# Side-chain swaps in a nanobody against a SusE domain-containing protein

The target, a SusE outer membrane protein domain-containing protein from Flavobacteriia: MSKYNYTLFLLLFLIISCQEIINEENISNDTIQLLAPTNDAILATKQKISFNWEFLSGATNYQLQIATPNFAAANQIVLDTLIGGNDFAVDSLAAKSYEWRVKGFNSAFETAYTSNAFSVE

The starting nanobody: QVQLQESGGGLVQAGGSLRLSCAASGSLSSGNSMGWYRQAPGKQREFVAISNNIGSGTAGSVKGRFTISRDNAKNTVYLQMNSLEPEDTAVYYCNVYQHYKGYWGQGTQVTVSA

The two are predicted to dock like this:
Amino acid sequence: MSKYNYTLFLLLFLIISCQEIINEENISNDTIQLLAPTNDAILATKQKISFNWEFLSGATNYQLQIATPNFAAANQIVLDTLIGGNDFAVDSLAAKSYEWRVKGFNSAFETAYTSNAFSVE
Amino acid sequence: QVQLQESGGGLVQAGGSLRLSCAASGSLSSGNSMGWYRQAPGKQREFVAISNNIGSGTAGSVKGRFTISRDNAKNTVYLQMNSLEPEDTAVYYCNVYQHYKGYWGQGTQVTVSA
Repeated sequence: MSKYNYTLFLLLFLIISCQEIINEENISNDTIQLLAPTNDAILATKQKISFNWEFLSGATNYQLQIATPNFAAANQIVLDTLIGGNDFAVDSLAAKSYEWRVKGFNSAFETAYTSNAFSVE
Repeated sequence: QVQLQESGGGLVQAGGSLRLSCAASGSLSSGNSMGWYRQAPGKQREFVAISNNIGSGTAGSVKGRFTISRDNAKNTVYLQMNSLEPEDTAVYYCNVYQHYKGYWGQGTQVTVSA
């Protein structure tokens, strides 16, 4: 019966299309290297704070988050943004304890978050 | 449900300046990020700059030459592009990121002649 042939062709077409989507570099075992603020850094109030990390080959974007006092017991998520670069400057932060973290990702894969703690005094 | 309108592109000689604008309308959150990406012929789209209510970031390749700024009352982001080089020739796209979703404009052409 010819109707089964059309159904088979439609299924094969869908399978082929899905395979082309999965051709991304697998970065899931890579680690983001955070540069600044370094872990346990102590920073002054009323100054610009630069957050930066090393570029990761295979990542098309990064997710940058900042929490106070930390992510495990956050009172506030101060920042949660998608960024294609490897740095971000915050105009100022209030005097508190903070944690910041970055993960890299592409259309198919992502790294774990890498975190540093810092404080503003 | 978010609409973006870029403007300010054009043709400029090397060493010149342009200012791009992007007005956002629709269902905008107060914590959104707005920014710019660009795509040169034959290249992948690359990050240029981003701004939100607490800070900003700029790609290393344009740092010191490009400055992002934002008018929250108008939901408008600006890209001041100074000391333009032929390698800056690209379509520049506005982007809004909110609630884990990105919205894109149609782009504005920037062409830098030698």

The site is mostly strand, covering target Ile77 to Val90 with Asn61, Gln63 and Gln65 nearby. Numbering is sequential along each chain, with no antibody scheme applied. In the binder's CDR2, Ile50 meets target Ile83 and Phe88, while Ile54 rests on target Val78, Leu79 and Val90. From CDR3, Tyr97 lies against target Thr81 and Leu82, and Tyr100 hydrogen-bonds to target Asp80.

All structures are computed, and every verdict rests on predicted interface scores rather than measured affinity. Each variant is made from, and compared with, the baseline, meaning the best design so far.

## I54V

This variant scores below the starting design. It has no reliable pose, but valine is a carbon shorter and may underfill the hydrophobic patch at target Val78, Leu79 and Val90.

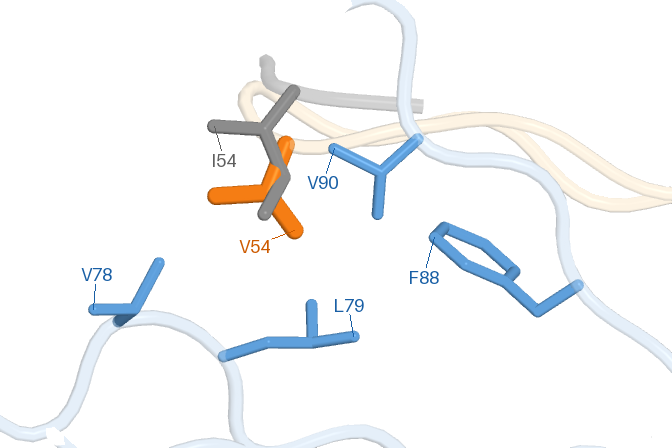
I54V overlaid on the baseline pose near target Val78, Leu79 and Val90, with the old side chain gray, the new one orange and target residues blue. The close-ups each come from a single predicted structure, whose polar contacts are dashed; the text goes by what most predictions agree on, which may be fewer bonds.

## I54Y

Tyrosine here is also expected to hurt, and its pose is uncertain. With both a smaller and a larger side chain losing, the patch seems to select for shape. Binder Ile54 stays.

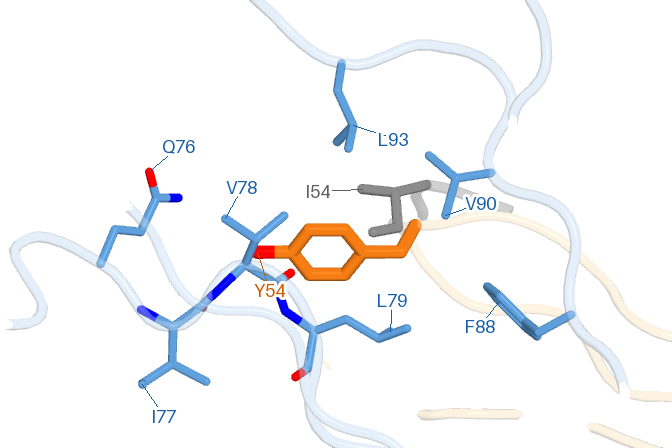
I54Y overlaid on the baseline pose, near target Val78, Leu79, Val90 and Leu93.

## N52G

The swap is predicted to boost binding greatly and becomes the baseline. Both asparagine and glycine only graze target Leu79 and Phe88, so the contact changes lie next door: binder Asn53 gains a hydrogen bond to the backbone of target Val78, while binder Ile54 loses its backbone bond to target Asp91. Removing the side chain probably lets CDR2 settle differently.

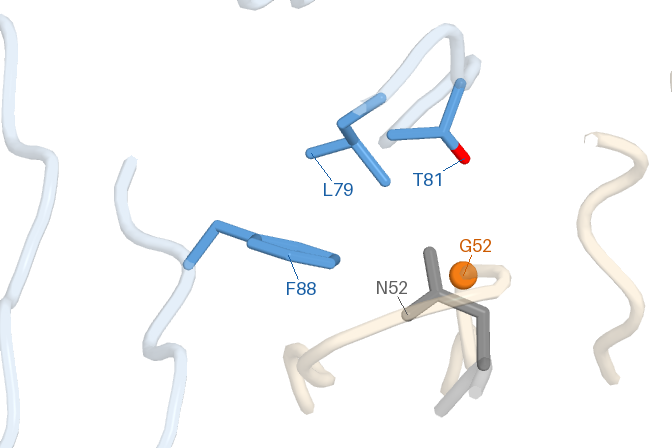
N52G beside target Leu79, Thr81 and Phe88.

## G31L

This variant is far superior by the score and is carried forward. Glycine in this CDR1 position makes no lasting contact, whereas leucine reaches target Ile77, Leu79 and Asp80. The likely benefit is extra nonpolar surface buried against that strand.

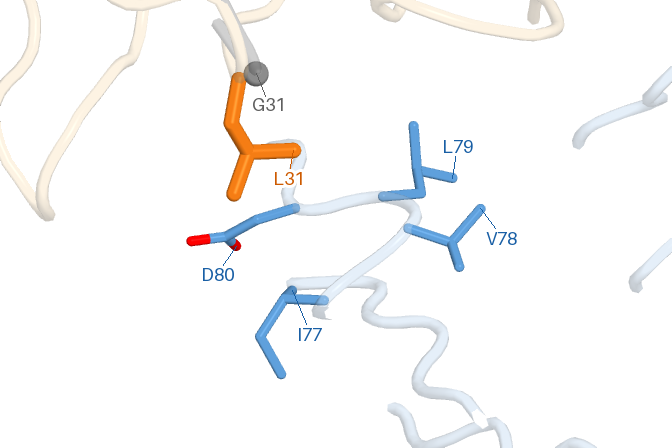
G31L with target Ile77, Val78, Leu79 and Asp80.

## S56T + T58Y + G102Q

Together these score above the baseline, and all three are kept. Binder Thr56 retains serine's backbone hydrogen bond to target Ala89, and position 58 trades a glancing contact with target Asp87 for one with Gly85. Binder Gln102 lies against target Leu82, where glycine offered nothing steady. That contact is a plausible source of the gain, though it is not tested alone.

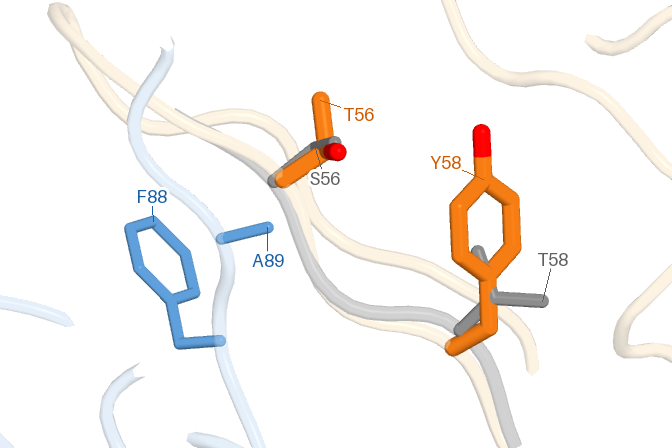
S56T and T58Y, with target Phe88 and Ala89.

## Y58T

Restoring threonine leaves the score essentially unchanged. The faint contact with target Gly85 disappears, suggesting that binder Tyr58 contributes little, although it remains in the baseline.

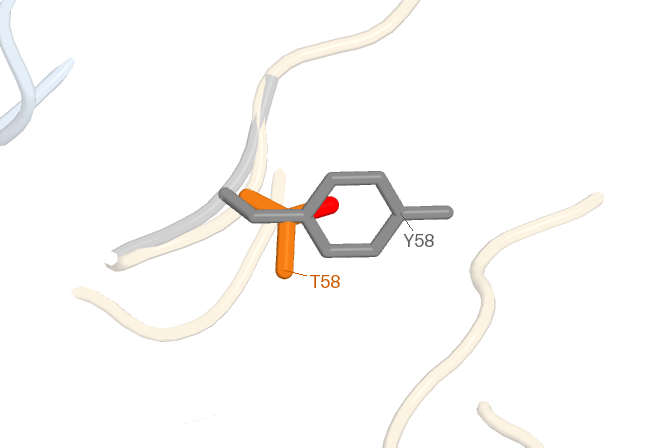
Y58T, with no target residue close enough to draw.

## G57R

Arginine is expected to hurt badly. Binder Gly57 sits just against target Asp87 and Phe88, and the variant has no dependable pose. A salt bridge to the aspartate might look attractive, but there is probably too little room for so long a side chain.

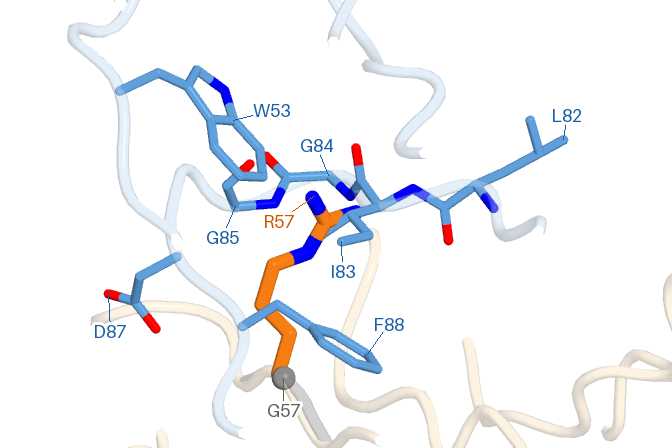
G57R overlaid on the baseline pose, near target Ile83, Asp87 and Phe88.

## S30G + G52N + Y100F

The combination scores far below the baseline. Binder position 30 stays out of steady contact, and position 100, by now only brushing target Gln63, Gln65 and Asp80, does the same as phenylalanine. With Asn52 back, binder Ile54 regains its bond to target Asp91 but loses Val78, and binder Ser33 stops packing against target Thr81. Asn52 is the main suspect, given the earlier single swap.

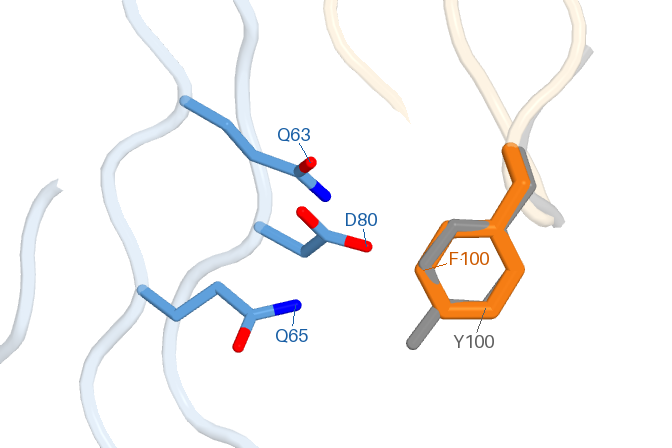
Y100F beside target Gln63, Gln65 and Asp80.

## T56V

Valine scores level with threonine and is not adopted. The bond to target Ala89 runs through the backbone and survives, so the binder's hydroxyl appears dispensable.

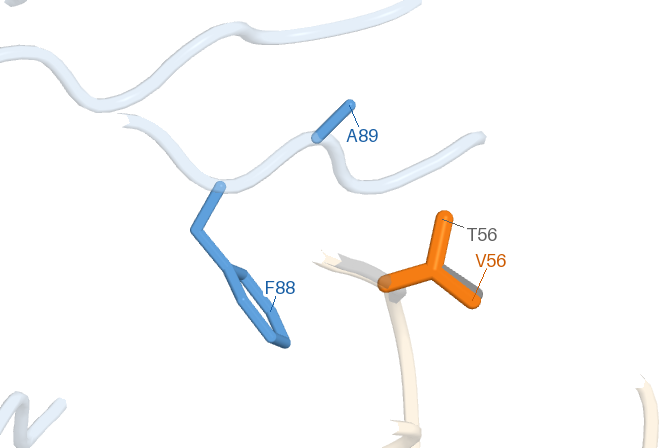
T56V beside target Phe88 and Ala89.

## G52M + I54L + Y97N

These swaps are predicted to diminish binding sharply, and no pose can be trusted. Methionine may crowd binder position 52, leucine reshapes position 54, and asparagine removes the ring that covers target Asp80, Thr81 and Leu82. Their effects cannot be separated.

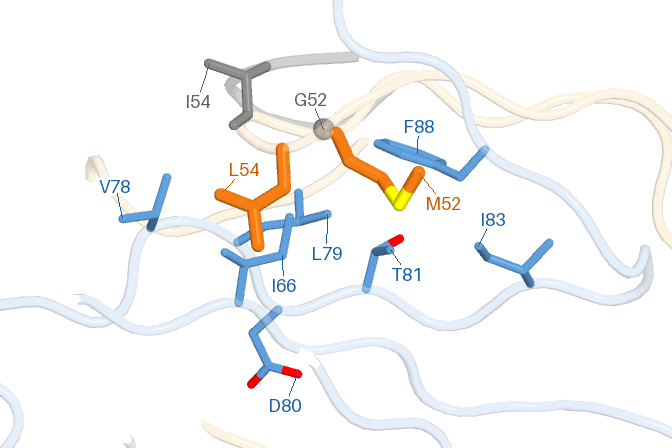
I54L and G52M overlaid on the baseline pose, near target Val78, Leu79 and Phe88.

## G52A + G57S + Y100S

The score barely moves, so the baseline stands. Binder Ala52 and Ser57 both nestle against target Phe88, and Ser57 hydrogen-bonds to the backbone of target Asp87. Meanwhile binder Ser100 is out of contact, and Ser33 and Ile54 lose their packing on target Thr81 and Val78, respectively. Small side chains evidently can fit at 52 and 57, with gains and losses perhaps cancelling.

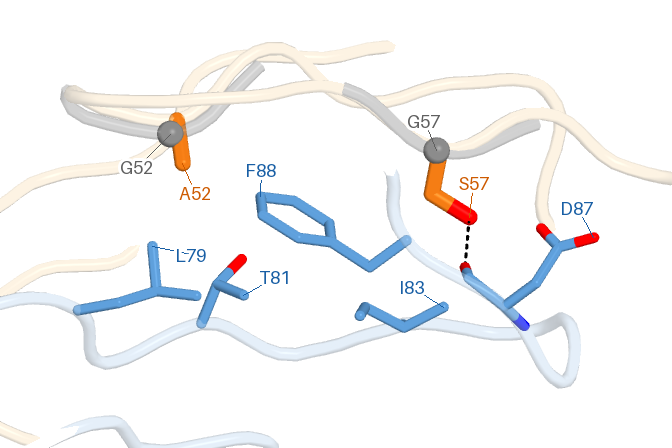
G57S and G52A with target Leu79, Asp87 and Phe88.

## S30G + N53D + I54L

This set is much inferior by the score. Binder Gly30 remains uninvolved, Leu54 keeps isoleucine's partners, and Leu31 exchanges target Asp80 for Val78. Binder Asp53 loses the hydrogen bond to the backbone of target Val78. Aspartate lacks asparagine's amide donor and brings charge beside target Leu79, which could explain the drop, though the swap is not isolated.

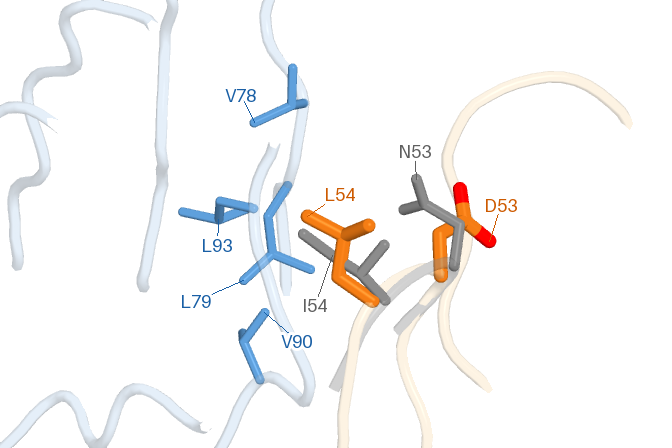
I54L and N53D with target Val78, Leu79, Val90 and Leu93.

## N53D + I54E + Y97F

A large loss of binding is predicted, with no credible pose. Two carboxylates would face the hydrophobic patch around target Val78 and Leu79, where shedding water is likely costly. Binder Phe97 also lacks the hydroxyl with which tyrosine can bond to target Gln63.

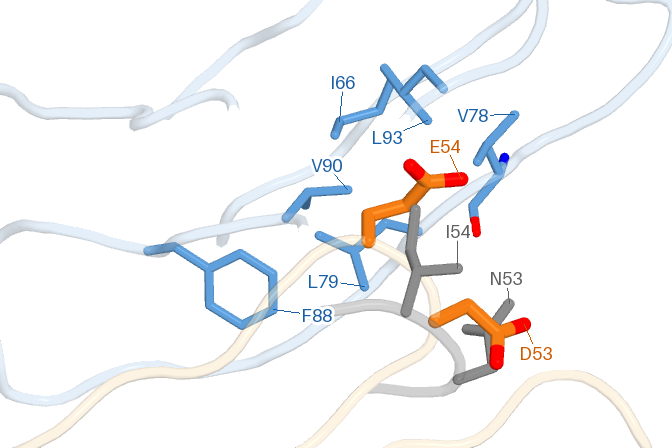
I54E and N53D overlaid on the baseline pose, near target Val78, Leu79 and Val90.

## G55L

On its own, this swap scores far below the baseline and leaves the pose unresolved. Binder Gly55 skims target Phe88, Ala89 and Val90, next to the backbone bond made by position 56. Leucine may block that close approach, or the loop may need a conformation that favors glycine.

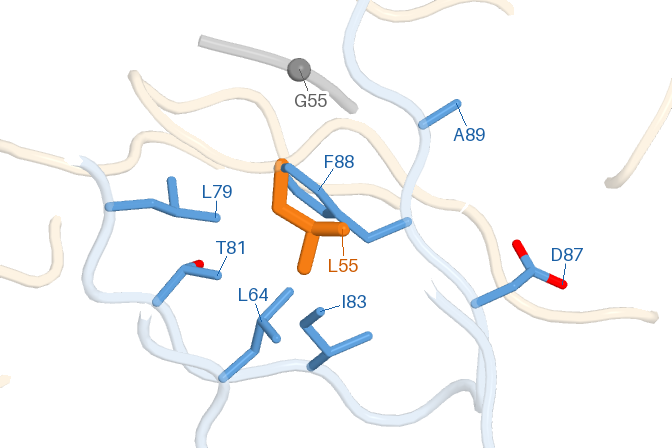
G55L overlaid on the baseline pose, near target Leu79, Phe88 and Ala89.

## G57L + Y97A + Y100G

The trio is expected to hurt severely, and the model cannot place it reliably. It adds bulk at binder position 57, as arginine did, and strips two aromatic rings from CDR3. Tyr97 has much more contact to lose than Tyr100, but no swap can be singled out.

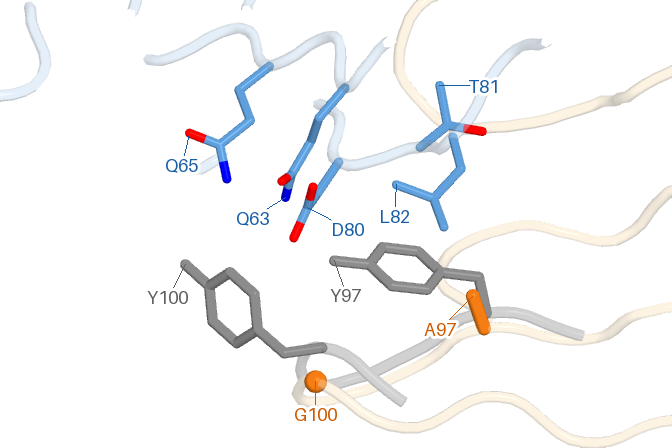
Y97A and Y100G overlaid on the baseline pose, near target Gln63, Asp80, Thr81 and Leu82.

## T56Y

Tyrosine is predicted to leave binding about the same and is not kept. It preserves the backbone bond to target Ala89, packs against that residue and adds hydrogen bonds to target Lys48 and Asp91. The contacts do not explain why this earns nothing.

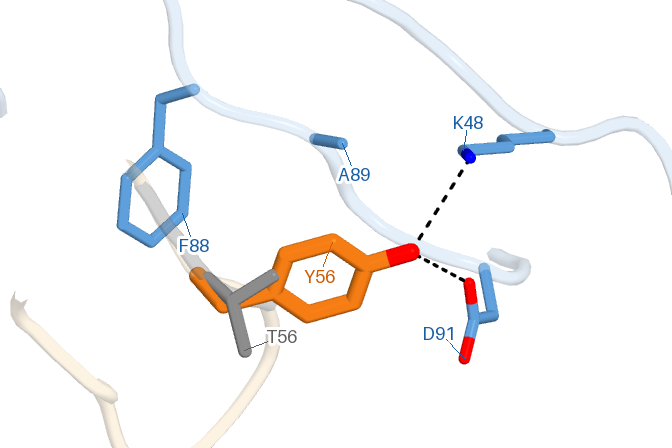
T56Y with target Lys48, Phe88, Ala89 and Asp91.

## S33D + G52A + Y97F

By the score, this variant is far inferior. Binder Asp33 still hydrogen-bonds to target Thr81 but no longer packs there, while Ala52 meets target Phe88. Binder Phe97 loses the bond to target Gln63 and holds only Leu82, and binder Leu31 loses its grip on the target strand. Since Ala52 was tolerated in another combination, suspicion falls on the other swaps.

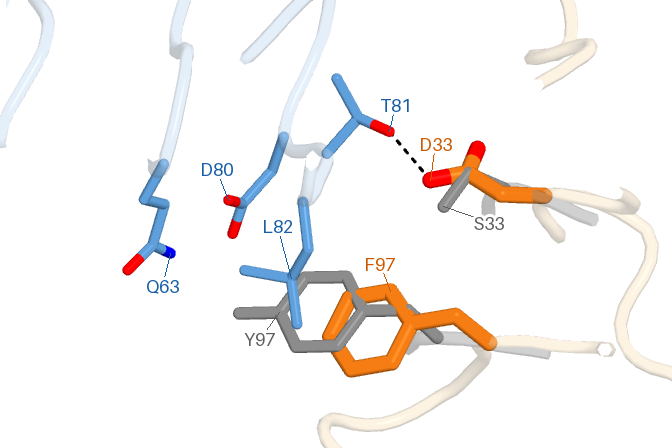
Y97F and S33D with target Gln63, Asp80, Thr81 and Leu82.

## T56I

Isoleucine makes no real difference to the score, and threonine stays. The backbone bond to target Ala89 persists, although binder Ile54 slips off target Val78. Position 56 again seems indifferent to its side chain.

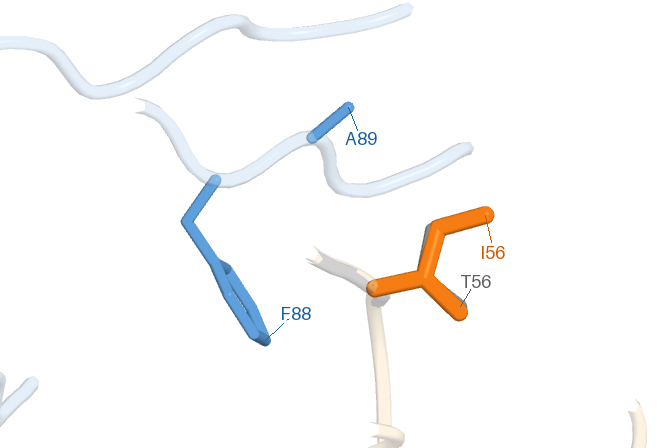
T56I beside target Phe88 and Ala89.

## L31I + N53D + I54L

This variant falls far below the baseline in score, without a convincing pose. Isoleucine's earlier branch point might spoil the fit against target Ile77, Leu79 and Asp80. However, the other two swaps already appeared in a poor variant, so L31I cannot be judged separately.

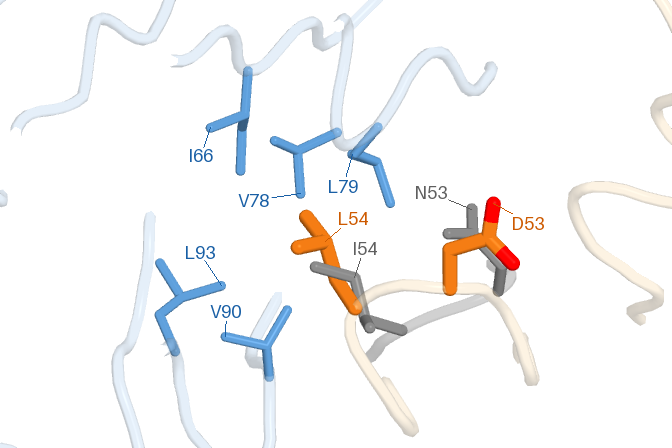
I54L and N53D with target Val78, Leu79, Val90 and Leu93.

## The resulting design

The best design carries G31L + N52G + S56T + T58Y + G102Q: QVQLQESGGGLVQAGGSLRLSCAASGSLSSLNSMGWYRQAPGKQREFVAISGNIGTGYAGSVKGRFTISRDNAKNTVYLQMNSLEPEDTAVYYCNVYQHYKQYWGQGTQVTVSA

It scores far above the start, and its interface is confidently predicted.

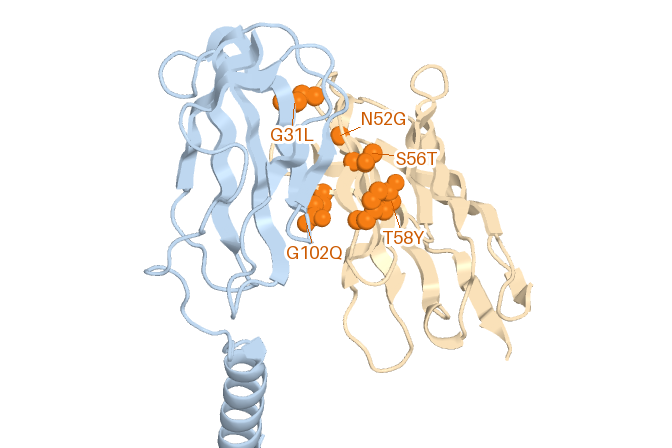
The whole complex, with the target pale blue, the binder pale orange and side chains that differ from the start as orange spheres.

## What this target wants

The predictions favor aliphatic side chains along the target's Ile77 to Leu79 stretch: leucine at binder position 31 and isoleucine at 54, which also reaches target Val90. Binder Phe47 and Ile50 cover target Ile83, and binder Lys63 forms a salt bridge with target Asp87, though none of these is varied.

Polar contacts come from binder Asn53 to the backbone of target Val78, Ser33 to target Thr81, and Tyr97 to target Gln63. Tyr97 and Gln102 also flank target Leu82. These look worth keeping, although the evidence comes from combined swaps.

Near target Phe88, the models prefer a compact CDR2, with glycine at 55 and glycine or a very small residue at 52 and 57. Position 56 bonds through its backbone and accepts varied side chains, while 58 appears to matter little. The changes to avoid, by these predictions, are bulk at 52, 55 or 57, resizing Ile54, and probably negative charge at 33, 53 or 54.